Client: The target is a nuclear transport factor 2 family protein from the Rhizobium/Agrobacterium group: MTERQSILEPVAKQLDAYNAKNIEAFMEQWAPDCRIYAFPDTLLADGTAEIRSRHIERFREPDLHGRLIARHITGNMVTDIECVTRNFPEGKGEIDVLCLYEIERGKIARAWFKMGEKRLLG

The starting design is an 80-residue minibinder: GITRREAEAIFERRARRAQRTRDAREAMRQVREIRRLFRRGASPEEILEAKRRLQPRLSGPAEMLFDSIANNFLAALRAE

Structure prediction before any mutation:
Amino acid sequence: MTERQSILEPVAKQLDAYNAKNIEAFMEQWAPDCRIYAFPDTLLADGTAEIRSRHIERFREPDLHGRLIARHITGNMVTDIECVTRNFPEGKGEIDVLCLYEIERGKIARAWFKMGEKRLLG
Amino acid sequence: GITRREAEAIFERRARRAQRTRDAREAMRQVREIRRLFRRGASPEEILEAKRRLQPRLSGPAEMLFDSIANNFLAALRAE
Repeated sequence: MTERQSILEPVAKQLDAYNAKNIEAFMEQWAPDCRIYAFPDTLLADGTAEIRSRHIERFREPDLHGRLIARHITGNMVTDIECVTRNFPEGKGEIDVLCLYEIERGKIARAWFKMGEKRLLG
Repeated sequence: GITRREAEAIFERRARRAQRTRDAREAMRQVREIRRLFRRGASPEEILEAKRRLQPRLSGPAEMLFDSIANNFLAALRAE
């Protein structure tokens, strides 16, 4: 496996698992001391237990789907531009998301998300 | 899933961190209502209704943090 493949693979697999709502496949891609932030520095989840709990709830959303628009590698980081369909508390909608993933030893060590404007569809 | 004790622990850790930013402070003020309902034995449906009422009042990192903590309380209730 090339260095480039080891950087891309966990991010690609986590998006596939997310879209399949497969919590076990999703969690396989995260490092033991992983963290999720709202960009730039708001801690949302610290460690695998919190990330799992967060995504078990998220995976209950029937219309959940992250559509990949663009992906770029910079060193050990992957940047994804996504349009995510969500069942928000106020209704079904879409939101553009800037996703940054920092990869260490073939796993996602840290992630940052910045949300664009929410668009309700219903 | 997470237990009630774990959900409370996460709330307390995030509350301590929240003093560092305006967005986190705003989120924690609003999620306290969710915590109150949780402590009084609210159902998952009651928590979801409160989220429906409160979450649209937030945006950006504040909304994301609110959603994260409220969902930890939901996860604990569903695991029971």

Where do they meet?

Consultant: Binder helix 4 lies across the target's strands and a helix. Its Met64 nestles against target Ala38, Leu44, Phe113 and Met115, while its polar residues reach Glu57 and Arg58. Binder helix 1 meets target Leu43 and Glu50, and helix 3 meets the loop carrying Pro89 and Glu90. All structures and outcomes here are computed, without experimental testing.

Client: Taking the start as the reference, what does N72F+A75D do?

Consultant: It is predicted to bind much worse. Both helix 4 residues originally graze target Ser53, and Ala75 also brushes Glu57. The variant has no reliable pose, so neither replacement can be singled out.

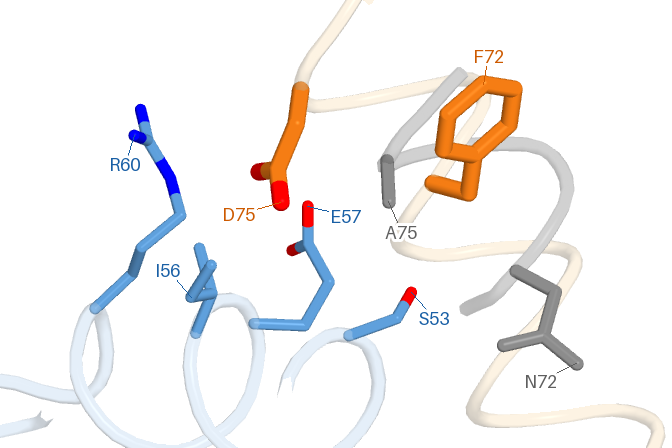
N72F+A75D laid onto the earlier pose near target Ser53 and Glu57, with old side chains gray, new ones orange and target residues blue. In every panel, a dashed line is a polar contact in that particular model; some don't hold up in repeat predictions, and the text doesn't count them.

Client: What about R14G+L74I?

Consultant: This pair is predicted to bind better and becomes the reference. Gly14 gives up arginine's contact with target Leu43 and salt bridge to Glu50, and Ile74 touches Glu57 more lightly than leucine. However, binder Arg13 now rests on Leu43 and hydrogen-bonds to the Leu44 backbone, and Arg17 meets Thr42. That rearrangement may outweigh the losses, which include binder Glu63's bridge to Lys118.

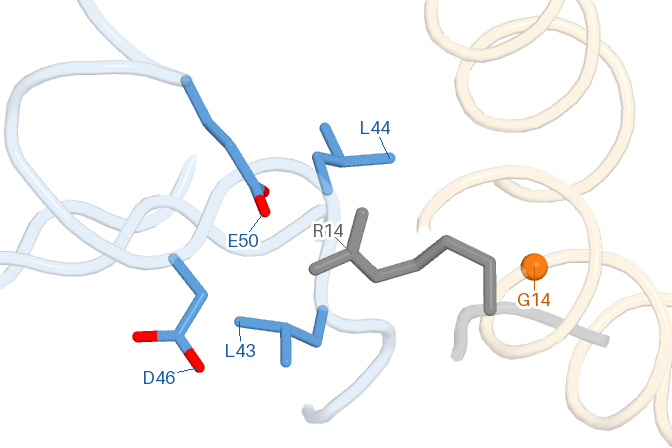
R14G beside target Leu43 and Glu50.

Client: And R13Y+R52A?

Consultant: They are predicted to weaken binding greatly, leaving no dependable pose. Tyrosine cannot reproduce Arg13's salt bridge to target Glu50, and alanine lacks the reach that lets Arg52, on helix 3, lie against Pro89. Either could matter.

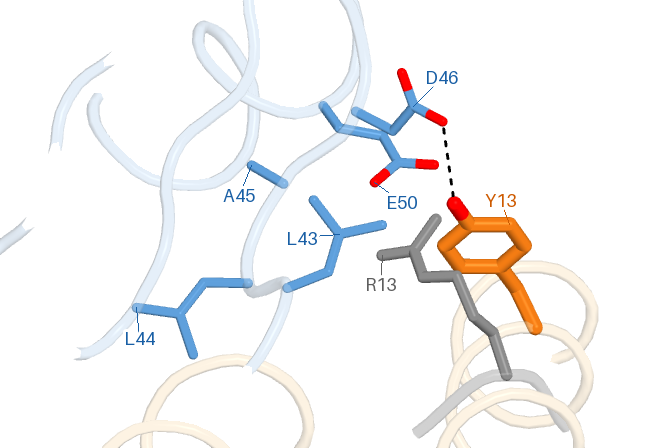
R13Y near target Leu43, Leu44 and Glu50.

Client: How does R13K fare?

Consultant: It is predicted to bind much worse. Lysine keeps the charge but only skims target Asp46 and Glu50, without arginine's Leu43 contact or Leu44 backbone bond. Binder Pro61 replaces Arg17 against Thr42. This reference seems to need arginine's broader hydrogen-bonding group.

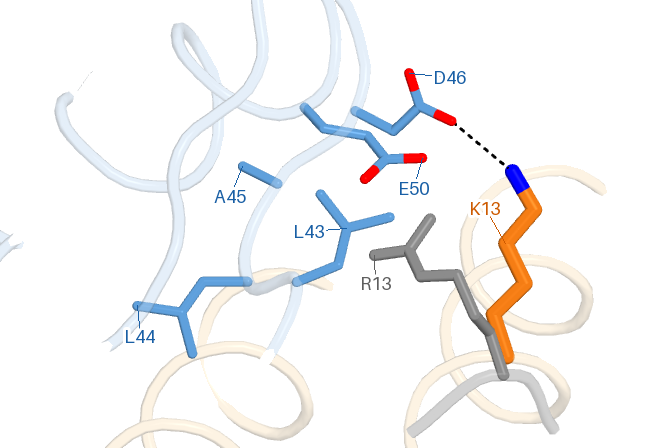
R13K near target Leu44, Asp46 and Glu50.

Client: What happens with R17S+R52K?

Consultant: Binding is predicted to weaken sharply, and no convincing pose emerges. Binder Arg17 lies against target Thr42 and Arg52 against Pro89. Shortening either could cost contact, but the pair cannot be separated.

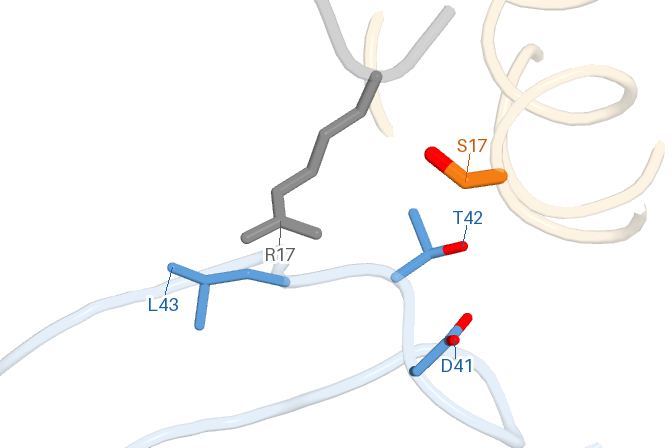
R17S laid onto the earlier pose near target Thr42 and Leu43.

Client: And R13Q+L65Y?

Consultant: This variant is predicted to bind far worse, with its placement unresolved. Glutamine removes the charge facing target Glu50. On helix 4, tyrosine may be too bulky where Leu65 fits against Thr42 and Leu44.

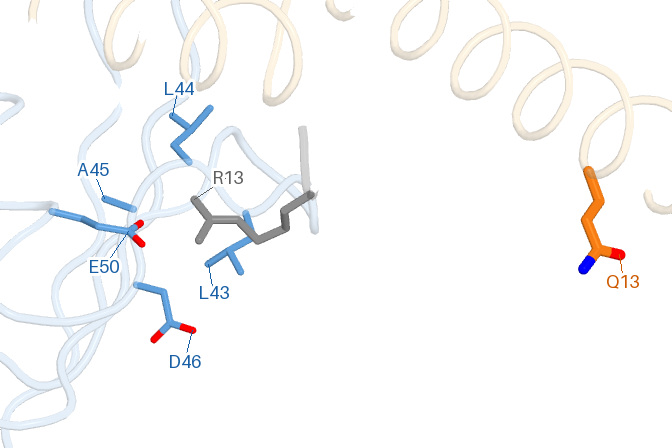
R13Q laid onto the earlier pose near target Leu44 and Glu50.

Client: What does N72F do alone?

Consultant: It is predicted to weaken binding greatly. In this reference Asn72 hydrogen-bonds to target Ser53, which a phenyl ring cannot do. There is no trustworthy pose, but this replacement could also account for the first trial.

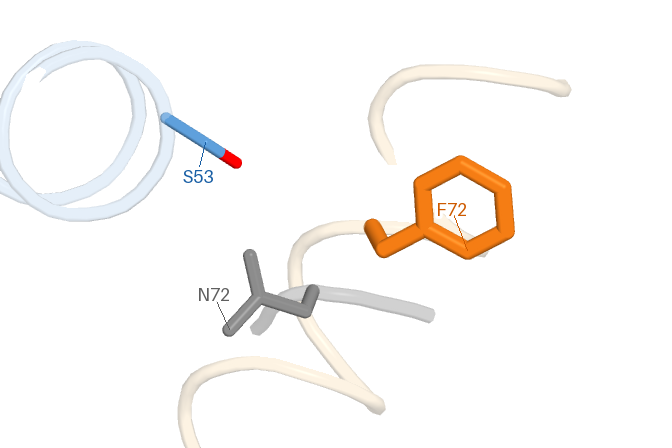
N72F laid onto the earlier pose beside target Ser53.

Client: How about R13W+L65N?

Consultant: The design is predicted to bind much worse and finds no reliable pose. Tryptophan cannot form the salt bridge to target Glu50, while asparagine puts a polar amide where leucine covers Thr42 and Leu44. Both are plausible costs.

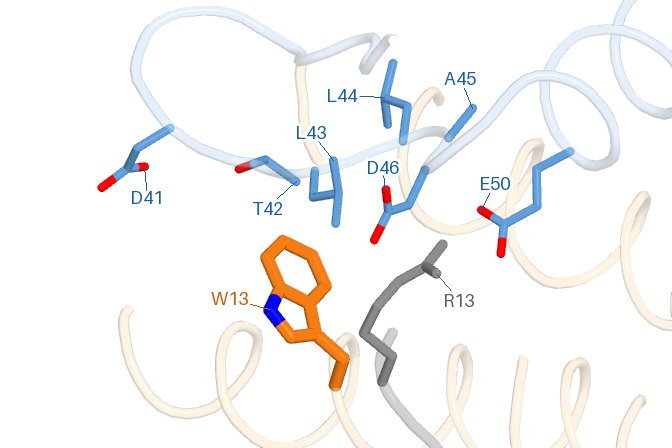
R13W near target Leu43, Leu44 and Glu50.

Client: What comes of R17Q+N72Q?

Consultant: They are predicted to weaken binding severely, with no settled pose. Position 17 loses length and charge beside target Thr42. Position 72 keeps its amide, but the extra carbon may misplace it for bonding to Ser53.

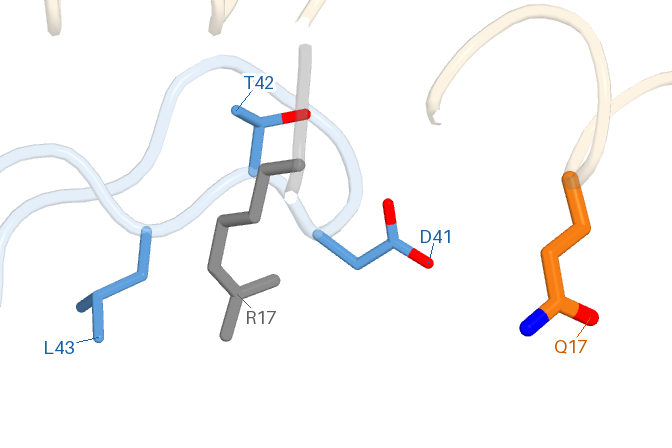
R17Q laid onto the earlier pose near target Thr42 and Leu43.

Client: What if G14R restores the original arginine?

Consultant: That is predicted to bind much worse. Gly14 has no lasting target contact, and the variant has no credible pose. Only Ile74 distinguishes it from the start, so the earlier gain apparently needs Gly14, though the contacts leave this drop unexplained.

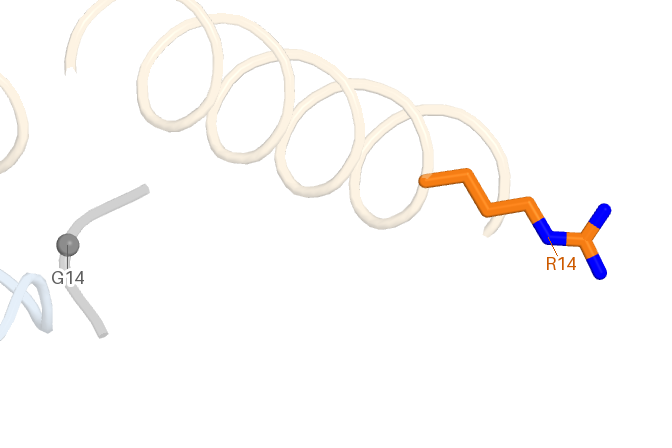
G14R laid onto the earlier pose, with no target residue close enough to draw.

Client: And D23P+A75D?

Consultant: Together they are predicted to strengthen binding, and both join the reference. Asp75 sits against target Ser53 and hydrogen-bonds to its hydroxyl, where alanine only grazes it. Pro23, on helix 2, brushes Thr42, whereas aspartate has no steady contact. Binder Pro61 meets Ala38 and Glu63 regains Lys118, while Arg13 loses its backbone bond and Arg17 leaves Thr42. The Ser53 bond is an appealing explanation, but neither replacement is isolated.

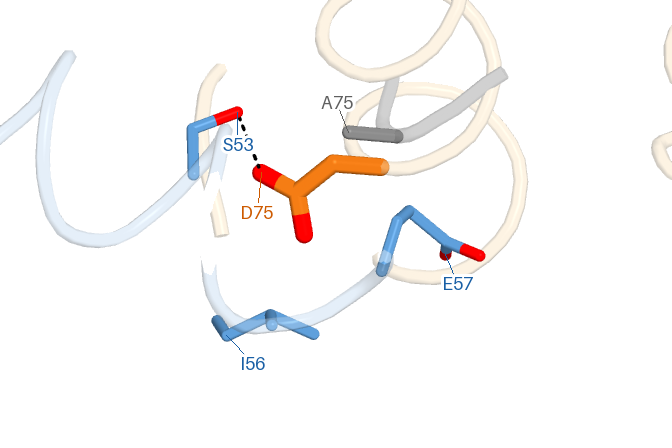
A75D near target Ser53, Ile56 and Glu57.

Client: What does R13K do in this reference?

Consultant: It is predicted to bind about equally well, so Arg13 stays. Lysine gives up the contact with target Leu43 but forms salt bridges to both Asp46 and Glu50. With arginine's backbone bond already gone, a positive charge may suffice.

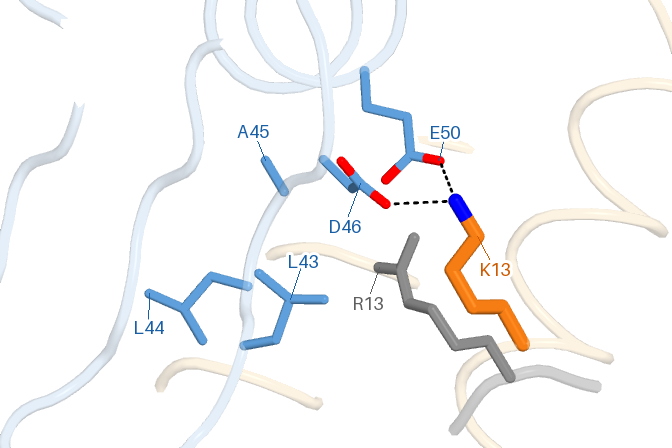
R13K near target Leu43, Asp46 and Glu50.

Client: How does S68K turn out?

Consultant: It is predicted to weaken binding greatly. On helix 4, Ser68 hydrogen-bonds to the target's Leu44 backbone and Arg54. Lysine keeps the backbone bond, presses against Leu44, Ala45 and Arg54, and bridges to Glu50. Yet the hydrogen bond to Arg54 disappears, and binder Arg13 leaves Leu43. A long cation may crowd a spot suited to a small hydroxyl.

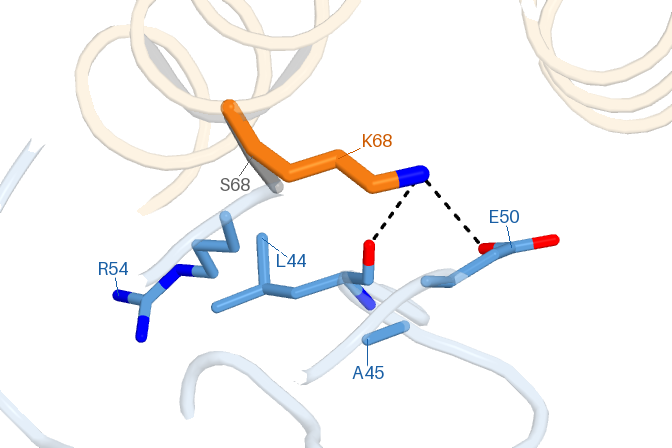
S68K among target Leu44, Ala45, Glu50 and Arg54.

Client: And R52Q+E63M?

Consultant: The pair is predicted to bind far worse. Gln52 still meets target Pro89. Met63, on helix 4, touches Met115 and escapes repulsion from Glu90, but forfeits the Lys118 salt bridge. Binder Pro56 also leaves Glu90, and Asp67 loses its bridge to Arg86. The added hydrophobic contact seemingly cannot compensate.

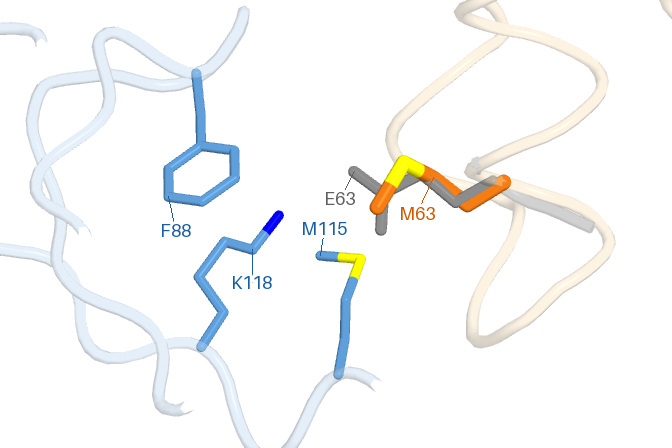
E63M near target Phe88, Met115 and Lys118.

Client: What about I74Y+D75N?

Consultant: It is predicted to bind worse, and the pose shifts. Position 74 moves from target Glu57 to Pro89, while Asn75 loses the Ser53 bond and only brushes Glu57. Binder Ile10 leaves Glu50 and Arg13 leaves Leu43, although Arg17 gains a bridge to Glu50. The larger ring or the lost charge could drive the movement.

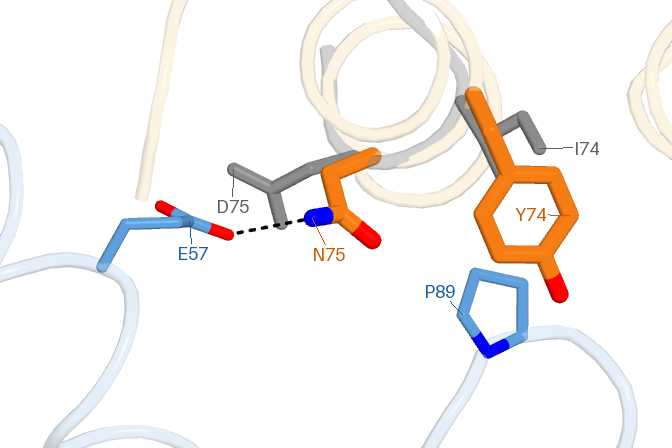
I74Y+D75N near target Glu57 and Pro89, with the old binder laid onto the new pose.

Client: What is the effect of K51L+D67T?

Consultant: Binding is predicted to weaken drastically, with no dependable pose. Lys51, on helix 3, touches target Pro89, and Asp67, on helix 4, bridges Arg58 and Arg86. Neutral threonine cannot balance those arginines, making it the likelier cause, though that is an inference.

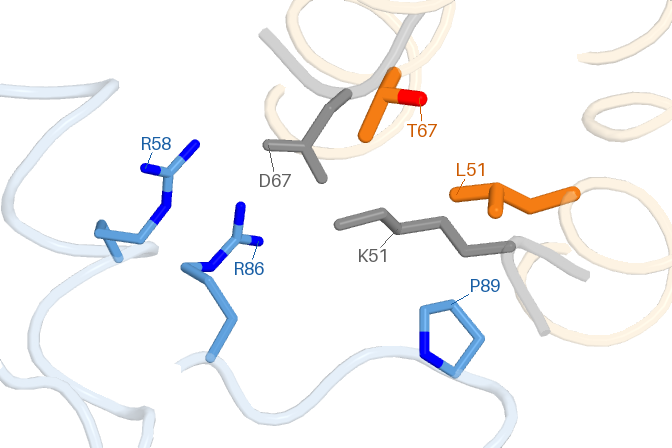
K51L+D67T near target Arg58, Arg86 and Pro89.

Client: And I10L+R17G?

Consultant: This design is predicted to bind much worse. Leu10 stays against target Glu50, but Gly17 loses arginine's contact with Leu43, and binder Asp67 loses Arg86. Glycine may also loosen helix 1.

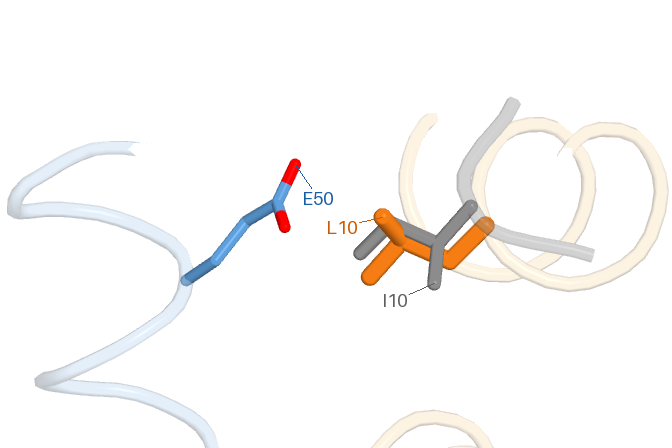
I10L beside target Glu50.

Client: How does N72T+I74A compare?

Consultant: It is predicted to weaken binding substantially. Thr72 only grazes target Ser53, losing asparagine's hydrogen bond, while Ala74 still touches Glu57. That points toward position 72, although alanine's smaller surface may contribute.

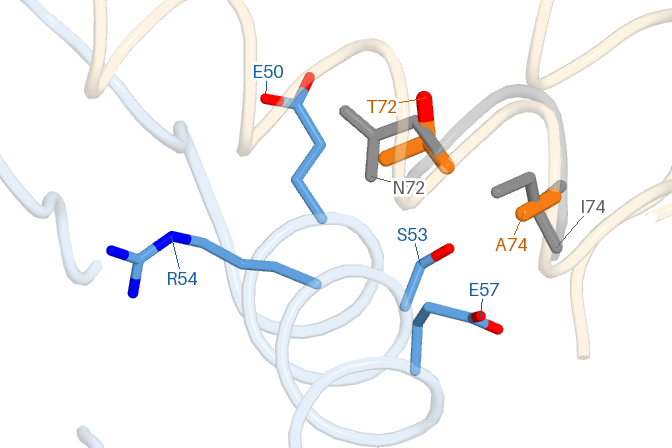
N72T+I74A near target Ser53 and Glu57.

Client: What does G14R do with Pro23 and Asp75 present?

Consultant: Here it is predicted to strengthen binding, and it is kept. Where glycine makes no steady contact, Arg14 lies on target Leu43 and bridges to Glu50. Binder Asp75 gains Ile56, while Arg13 leaves Leu43 and Arg17 approaches the like-charged Arg35. Given the opposite result earlier, Pro23, Asp75 or both may support a pose in which this arginine helps.

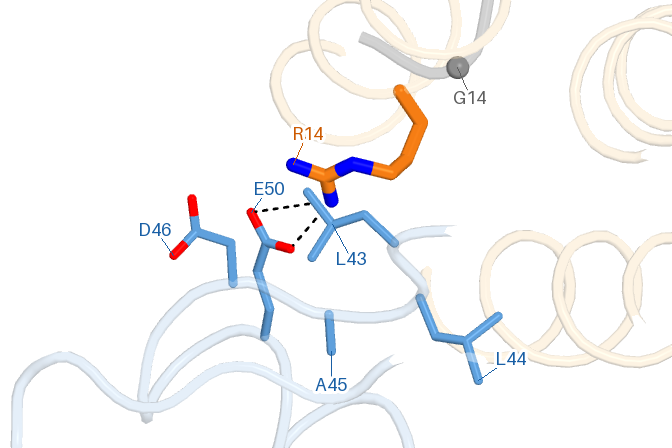
G14R near target Leu43 and Glu50.

Client: Which design is best overall?

Consultant: That one, carrying D23P+L74I+A75D relative to the start. It is predicted to bind much better than the starting design, with a confidently modelled interface.

Its sequence is: GITRREAEAIFERRARRAQRTRPAREAMRQVREIRRLFRRGASPEEILEAKRRLQPRLSGPAEMLFDSIANNFIDALRAE

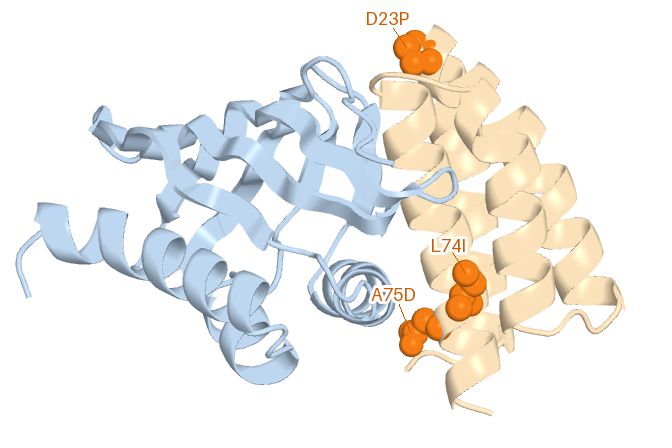
The final complex, with the target pale blue, the binder pale orange and side chains differing from the start as orange spheres.

Client: So what does this target want from a binder?

Consultant: The predictions favor a hydrophobic center surrounded by well-placed polar groups. Binder Met64 and Leu65 cover the patch around target Leu44, though Met64 is never varied. Helix 4 also supplies small Ser68 for the Leu44 backbone and Arg54, Asn72 and Asp75 for Ser53, and acidic Glu63 and Asp67 for Lys118, Arg58 and Arg86. Ile74 rests against Glu57.

On helix 1, they favor positive charge at 13 and, with Pro23 and Asp75 present, arginine at 14, both facing target Glu50. Arg17 reaches Leu43, and helix 3 lays long side chains against Pro89.

Avoid phenylalanine at 72 and lysine at 68. Be wary of neutralizing 13, 63 or 67, shortening 17 or replacing Leu65, although that evidence comes from paired replacements. Judge each replacement in its own reference, since the same side chain can fare differently once other positions change.